Target, a helix-hairpin-helix DNA-binding motif class 1 domain-containing protein from unclassified Nitrospirota: MTLFCLMVFSWFLAAPAGAADQAVSAKTKTEKINLNQATAAEISALPGLGEKKAEAIVAYRTQNGPFASAEDLLKVKGIGEKLLEKIKPMITVEVKGADLPKTAK

Starting nanobody: QVQLQESGGGLVQSGGSLRLSCAASRNISDFALMGWYRQAPGNQRELVASILSDGRLSYVDSVKGRFTISRDIAENTVYLQMNSLNPEDTAVYYCKGILRGGDGLLFYWGKGTQVTVSS

Structure prediction before any mutation:
Amino acid sequence: MTLFCLMVFSWFLAAPAGAADQAVSAKTKTEKINLNQATAAEISALPGLGEKKAEAIVAYRTQNGPFASAEDLLKVKGIGEKLLEKIKPMITVEVKGADLPKTAK
Amino acid sequence: QVQLQESGGGLVQSGGSLRLSCAASRNISDFALMGWYRQAPGNQRELVASILSDGRLSYVDSVKGRFTISRDIAENTVYLQMNSLNPEDTAVYYCKGILRGGDGLLFYWGKGTQVTVSS
């Protein structure tokens, strides 16, 4: 009697206790594009940044090192003050990850 | 809430083909970017292919000519056709979507689908 009720719930709710529903993905909150880590394709998700400008941003950081501020974008050809103002709330230059300028282990 | 669900992974012989699907719970033309990423054991997740809201496609060099990203807006689905597979393509493949919202972007990931290419 009670055992079959558990089977029905198990099938509907899916996983055993330890597996918890693989919450579908939507753990991501409002985030910004990190200009120091994003690909040109991801940078192209920003309004007003076409393929050419996104590639210029990636090329700039490859040649000159990571951006220190959003205002450093003005150094990239094709990026003016109006465009910077539009995208500034959608970008970050926060540096994360192990491959940052670490000289010692 | 947005949900992305991958399917179509599996085991395939070297030289074979697979087609991955990513079904979205909302209109996929709303995403500024949708794309496929992959992660092999011990490696970082890497971009494979993407499609922008205007339909523009982008690929990592290692898959150009072998993989094709596409979408069916009526079905709210993005596809990755993978041809000429080799063992180095073995990874968990994730669907990603980027929406514009507020003063930032909203990033969404699927749970992933395993692709295993045997020699």

The site combines helical target residues (Ala41, Glu42, Ser44, Ala45, Glu51, Pro89, Met90) with loop residues (Lys29 to Ile33, Thr39, Leu46, Pro47). The binder meets it with all three CDRs and some framework. Numbering is sequential along each chain, not an antibody scheme.

Every structure and outcome here is a computed prediction, with nothing measured in a lab. Each mutant is compared with the parent, meaning the best design so far, and its mutations carry forward only where stated.

## Mutant 1: D103S + G104S

In CDR3, Asp103 and Gly104 only graze the target, around its Thr30, Pro89 and Met90. With serine at both positions, computed binding goes up, and this becomes the parent. The serines also make only glancing contacts, which leaves the gain unexplained.

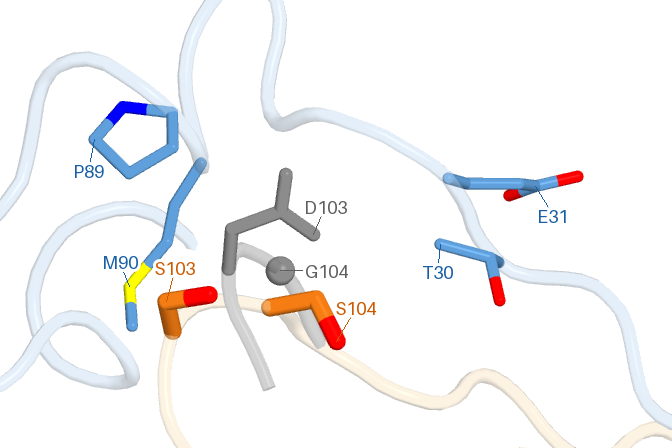
D103S + G104S, with old side chains gray, new ones orange, and target Thr30, Glu31, Pro89 and Met90 blue. Here and below, any dashes link polar atoms that lie close in one sampled model; the text goes by what most predictions agree on, which may be fewer bonds.

## Mutant 2: M34I + R100I

Met34 in CDR1 has no stable target contact, while Arg100 in CDR3 hydrogen-bonds to the backbone of target Ser44, Ala45 and Leu46 and rests on Pro47. Predicted binding is improved, and both mutations are kept. Ile100 retains the contact with target Pro47 without those hydrogen bonds, and Ile34 stays off the interface. A nonpolar side chain may suit this patch better, though an indirect effect of Ile34 is possible.

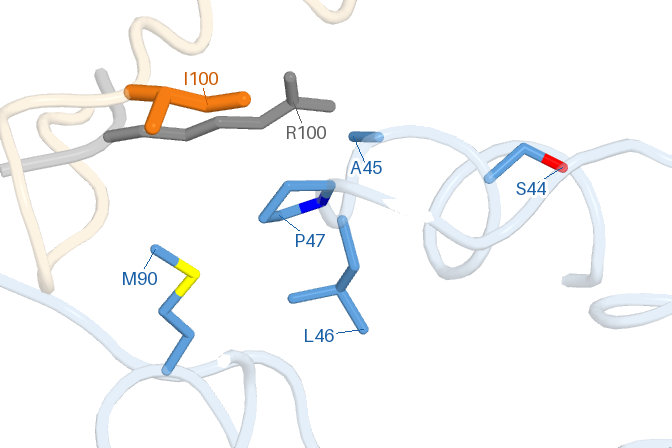
R100I beside target Ser44, Ala45, Leu46, Pro47 and Met90.

## Mutant 3: S58I + L106Y

Ser58 in CDR2 brushes target Ala41, and Leu106 in CDR3 brushes target Lys29 and Thr30. Computed binding drops sharply. The mutant cannot be placed reliably on the target, so crowding by either larger side chain is only a guess.

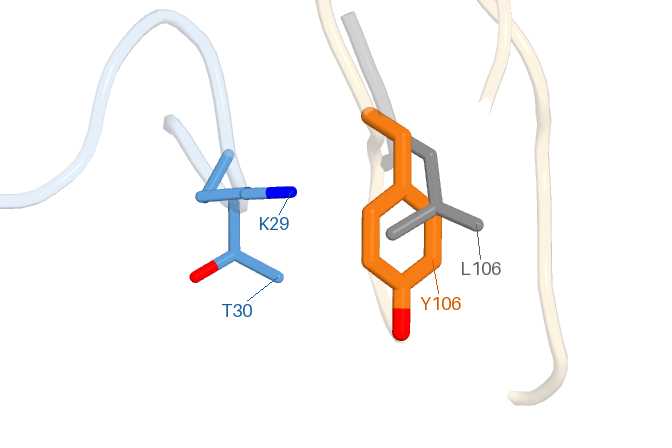
L106Y with target Lys29 and Thr30.

## Mutant 4: S104I + L105M

In the parent, Ser104 lies against target Thr30. Its neighbor Leu105 contacts target Ile33 and Met90 and forms a backbone-to-backbone hydrogen bond with Glu31. The pair of mutations reduces predicted binding. Yet those contacts survive, Met105 adds target Ala45 and Leu46, and binder Ile100 reaches target Met90. The contacts don't explain the loss, and touching more residues is evidently not enough.

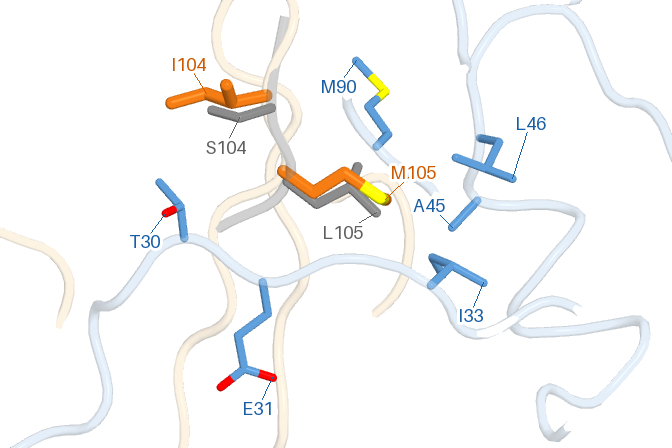
S104I + L105M among target Thr30, Glu31, Ile33, Ala45, Leu46 and Met90.

## Mutant 5: I100G + S104I

Binder Ile100 sits against target Pro47, and binder Ser104 against target Thr30. Predicted binding is greatly reduced. Gly100 makes no lasting contact, and Ile104 only skims target Thr30 and Met90. Mutant 4 also carries S104I and loses less, which suggests that removing the side chain at 100 is costly.

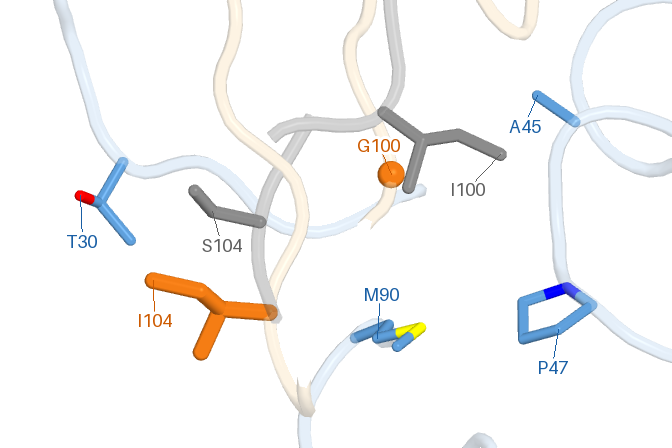
I100G + S104I near target Thr30, Ala45, Pro47 and Met90.

## Mutant 6: I34M + S104G

Two binder positions return to their starting residues: Ile34, which is off the interface, and Ser104, which touches target Thr30. Computed binding goes down a long way. Met34 still has no stable contact, while Gly104 leaves target Thr30 and just grazes Met90. Glycine may loosen the loop, or Ile34 may support the binder's fold, and this pair cannot separate the two.

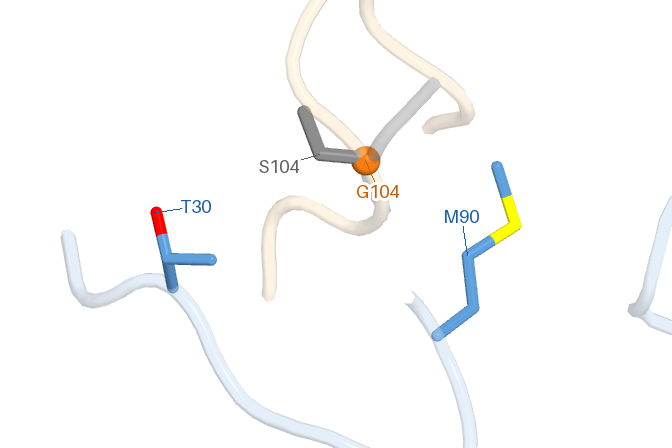
S104G with target Thr30 and Met90.

## Mutant 7: L33Q + S104R + L105F

Leu33 in CDR1 leans on target Glu42, while binder Ser104 and Leu105 cover target Thr30, Glu31, Ile33 and Met90. The result is a large fall in predicted binding. No trustworthy pose emerges. Added polarity at 33 or bulk in CDR3 could be responsible, but no single mutation can be blamed.

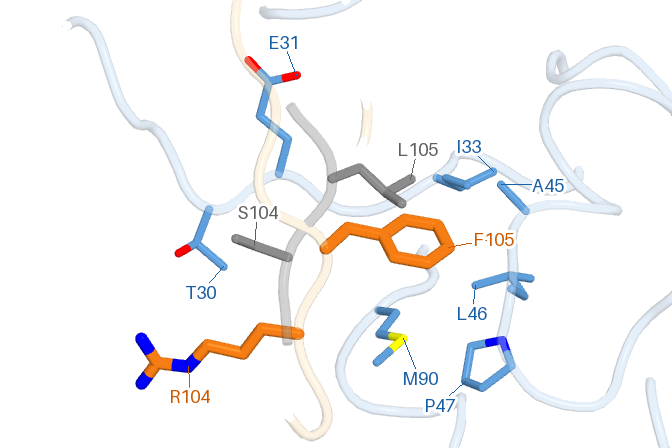
S104R + L105F with target Thr30, Glu31, Ile33, Ala45, Leu46, Pro47 and Met90.

## Mutant 8: I100V + F107I

Within CDR3, Ile100 contacts target Pro47 and Phe107 contacts target Glu31. Computed binding goes down. Both replacements keep those partners, Ile107 adds a backbone hydrogen bond with target Thr28, and binder Leu105 gains target Leu46. The smaller side chains may bury less surface, although the contacts themselves show no loss.

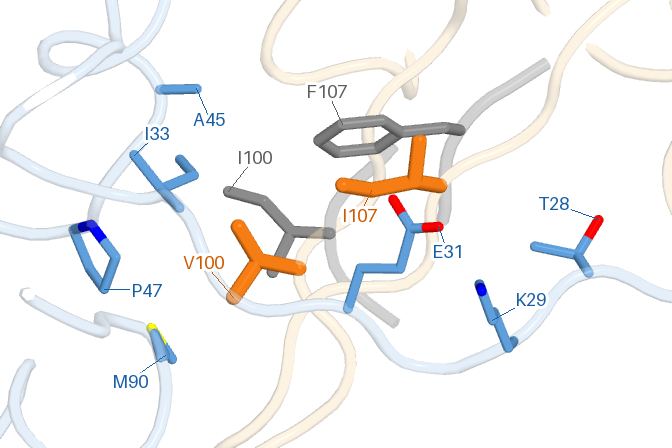
I100V + F107I near target Thr28, Glu31, Ile33, Pro47 and Met90.

## Mutant 9: L52I + L105I

Leu52 in CDR2 rests on target Ser44, and binder Leu105 pairs with the backbone of target Glu31. Swapping both for isoleucine strongly reduces predicted binding. Ile52 adds target Ala41, and Ile105 still touches target Ile33 and Met90, but the backbone hydrogen bond is gone. Isoleucine branches close to the main chain, which may disturb that pairing.

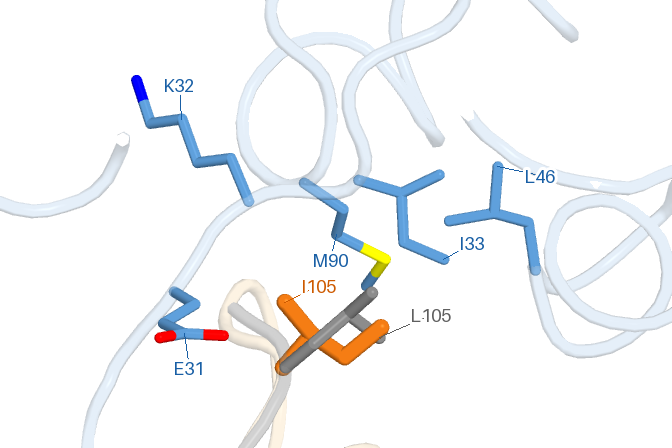
L105I, with the parent laid onto the mutant's pose, beside target Glu31, Lys32, Ile33, Leu46 and Met90.

## Mutant 10: L52Y + R56K

In CDR2, Leu52 touches target Ser44, while Arg56 lies along target Glu51 and forms a salt bridge with it. Computed binding falls steeply. Tyr52 hydrogen-bonds to the backbone of target Ala41, Lys56 keeps the salt bridge without the packing, and binder Lys96 gains a salt bridge to target Glu42. Binder Leu33 loses its contact with that glutamate, so lost packing may outweigh the polar gains.

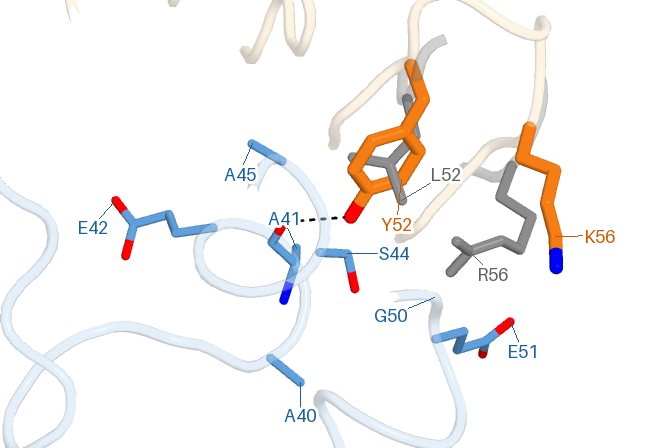
L52Y + R56K facing target Ala41, Glu42, Ser44, Ala45 and Glu51.

## Mutant 11: L52H + I98F + L106I

Binder Leu52 contacts target Ser44. In CDR3, Ile98 scarcely reaches target Ala45, and Leu106 grazes target Lys29 and Thr30. Predicted binding is greatly improved, and all three mutations pass into the parent.

His52 hydrogen-bonds to the backbone of target Ser44, Phe98 spreads across target Ile33, Glu42 and Ala45, and Ile106 remains peripheral. Binder Ile100 now meets target Met90, and binder Leu105 adds packing against target Glu31 and Lys32, although binder Arg56 loses its salt bridge. Phe98 plausibly fills an underpacked space while His52 satisfies a backbone polar group, but neither is tested alone.

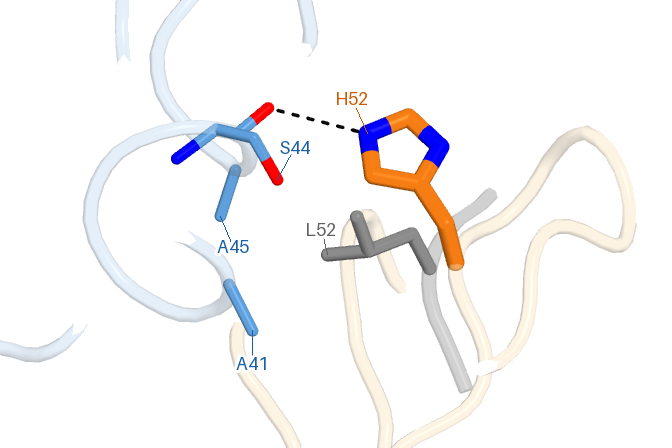
L52H beside target Ala41, Ser44 and Ala45.

## Mutant 12: S50Y + I100P

Ser50 in CDR2 lightly touches target Ala41, and binder Ile100 rests on target Met90. Here computed binding goes down heavily, and the complex has no dependable pose. Proline could distort CDR3, or tyrosine could be too large for position 50.

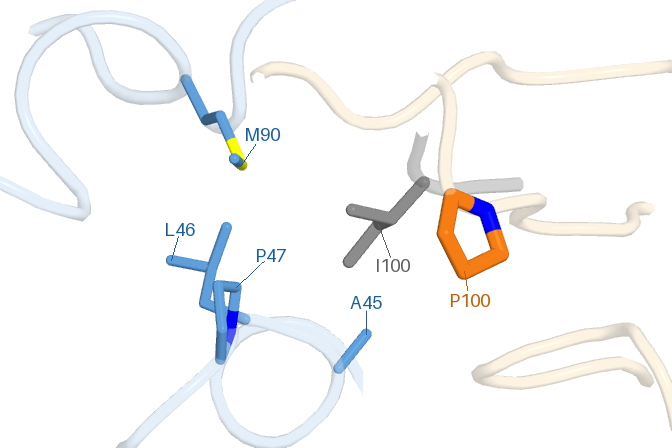
I100P, laid onto the parent's pose, with target Ala45, Leu46, Pro47 and Met90.

## Mutant 13: S50G + I100F

The same binder residues change, Ser50 near target Ala41 and Ile100 on target Met90. Predicted binding is much reduced. Gly50 has no stable contact, and Phe100 reaches target Leu46, Pro47 and Met90, but binder Leu105 loses its packing against target Glu31 and Lys32. The ring may win its contacts at the expense of the rest of the loop.

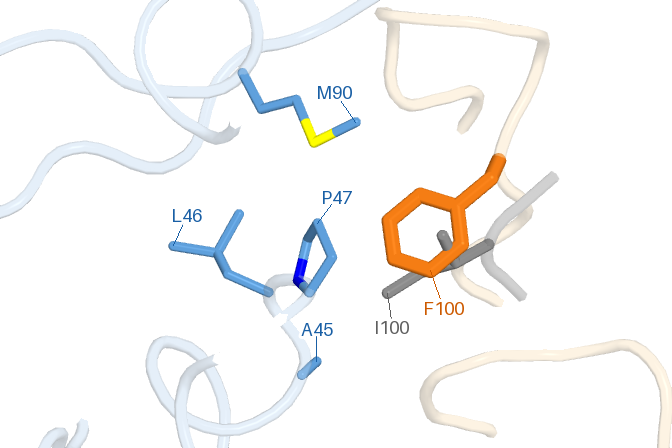
I100F against target Ala45, Leu46, Pro47 and Met90.

## Mutant 14: S50V + S103Y

Both binder serines make marginal contacts, Ser50 with target Ala41 and Ser103 with target Pro89 and Met90. Replacing them lowers computed binding. Val50 remains marginal and Tyr103 settles on target Pro89, while binder Ala32 loses target Ala45. The new edge contact may slightly unseat CDR1.

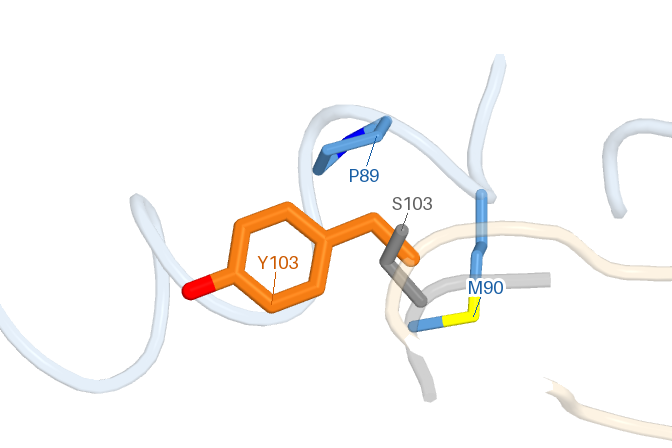
S103Y next to target Pro89 and Met90.

## Mutant 15: F98H + S103F

Binder Phe98 spans target Ile33, Glu42 and Ala45, and binder Ser103 skims target Pro89 and Met90. Predicted binding is reduced. His98 keeps only target Glu42, Phe103 meets target Pro89, and target Ala45 trades binder Leu33 for His52. A smaller, more polar ring at 98 probably covers the nonpolar patch less well, though Phe103 may contribute.

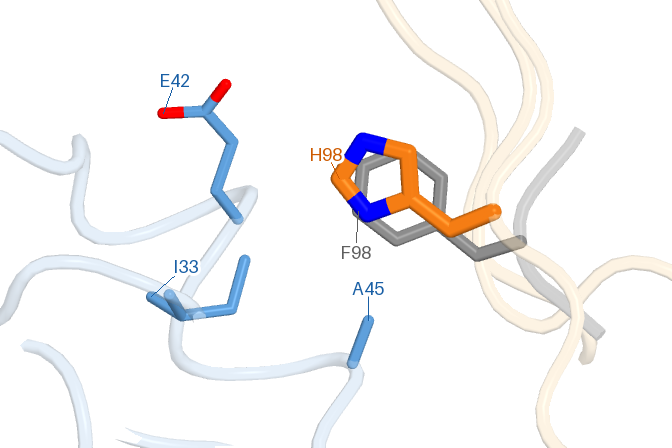
F98H with target Ile33, Glu42 and Ala45.

## Mutant 16: D54N + L57E + I106L

Asp54 and Leu57 in CDR2 have no persistent target contact, and binder Ile106 brushes target Lys29 and Glu31. Predicted binding is essentially unchanged, so the parent stays. Asn54 and Glu57 remain off the interface, Leu106 is peripheral, and binder Arg56 regains its salt bridge to target Glu51. This hints that L106I matters little in mutant 11.

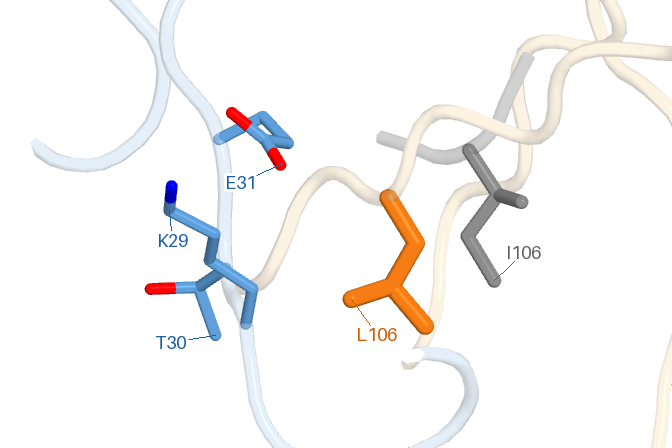
I106L near target Lys29, Thr30 and Glu31.

## Mutant 17: S103K + L105F

Binder Ser103 grazes target Pro89 and Met90, while binder Leu105 hydrogen-bonds to target Glu31 and nestles against Glu31 to Ile33 and Met90. Computed binding goes down. The pose shifts, with Lys103 on target Pro89 and Phe105 on target Ile33, Ala45, Leu46 and Met90. The backbone hydrogen bond disappears and binder Phe98 loses target Ala45, suggesting that a ring at 105 fits only by displacing the loop.

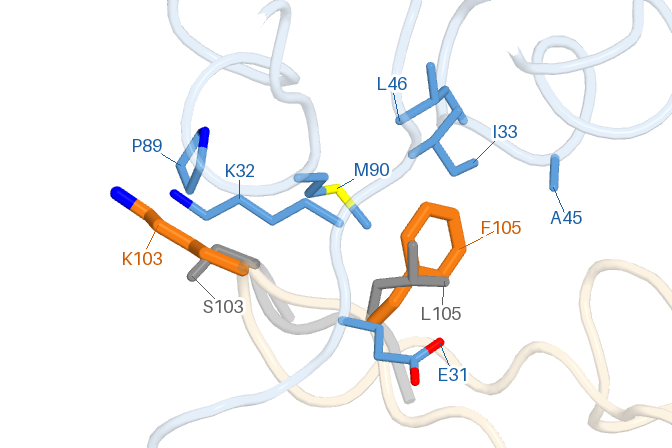
S103K + L105F among target Glu31, Lys32, Ile33, Ala45, Leu46, Pro89 and Met90.

## The best design and what the target favors

Mutant 11 is the best overall, with a confidently modelled interface and predicted binding far above the start. It carries M34I + L52H + I98F + R100I + D103S + G104S + L106I.

Final sequence: QVQLQESGGGLVQSGGSLRLSCAASRNISDFALIGWYRQAPGNQRELVASIHSDGRLSYVDSVKGRFTISRDIAENTVYLQMNSLNPEDTAVYYCKGFLIGGSSLIFYWGKGTQVTVSS

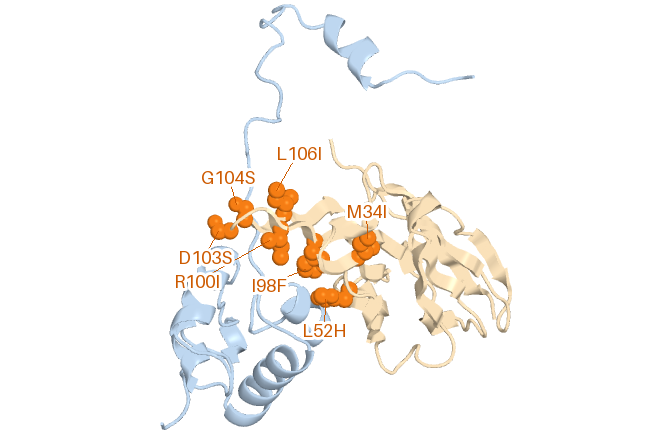
The whole final complex, with the target pale blue, the binder pale orange and side chains that differ from the start as orange spheres.

Because the mutations come in groups, preferences at single positions are inferences. The predictions favor a closely fitted nonpolar CDR3: Phe98 over target Ile33, Glu42 and Ala45, Ile100 on target Met90, and Phe107 against target Glu31 and Ile33. They favor leucine at binder position 105, which contacts target Ile33 and Met90 while keeping its backbone paired with Glu31.

Around that core, the favored design has hydrogen bonds from binder His52 to the backbone of target Ser44 and from framework Tyr37 to target Glu42. Binder Ala32, Leu33, Leu47 and Arg56 supply further packing, and small serines are preferred at binder positions 50, 103 and 104. Its positions 54, 57 and 106 tolerate the changes in mutant 16.

The predictions disfavor bulk at those serines, shrinking or enlarging Ile100, and replacing Leu105, even with its isomer. They also argue against chasing an extra contact or salt bridge at the cost of existing packing or the backbone pairing with target Glu31.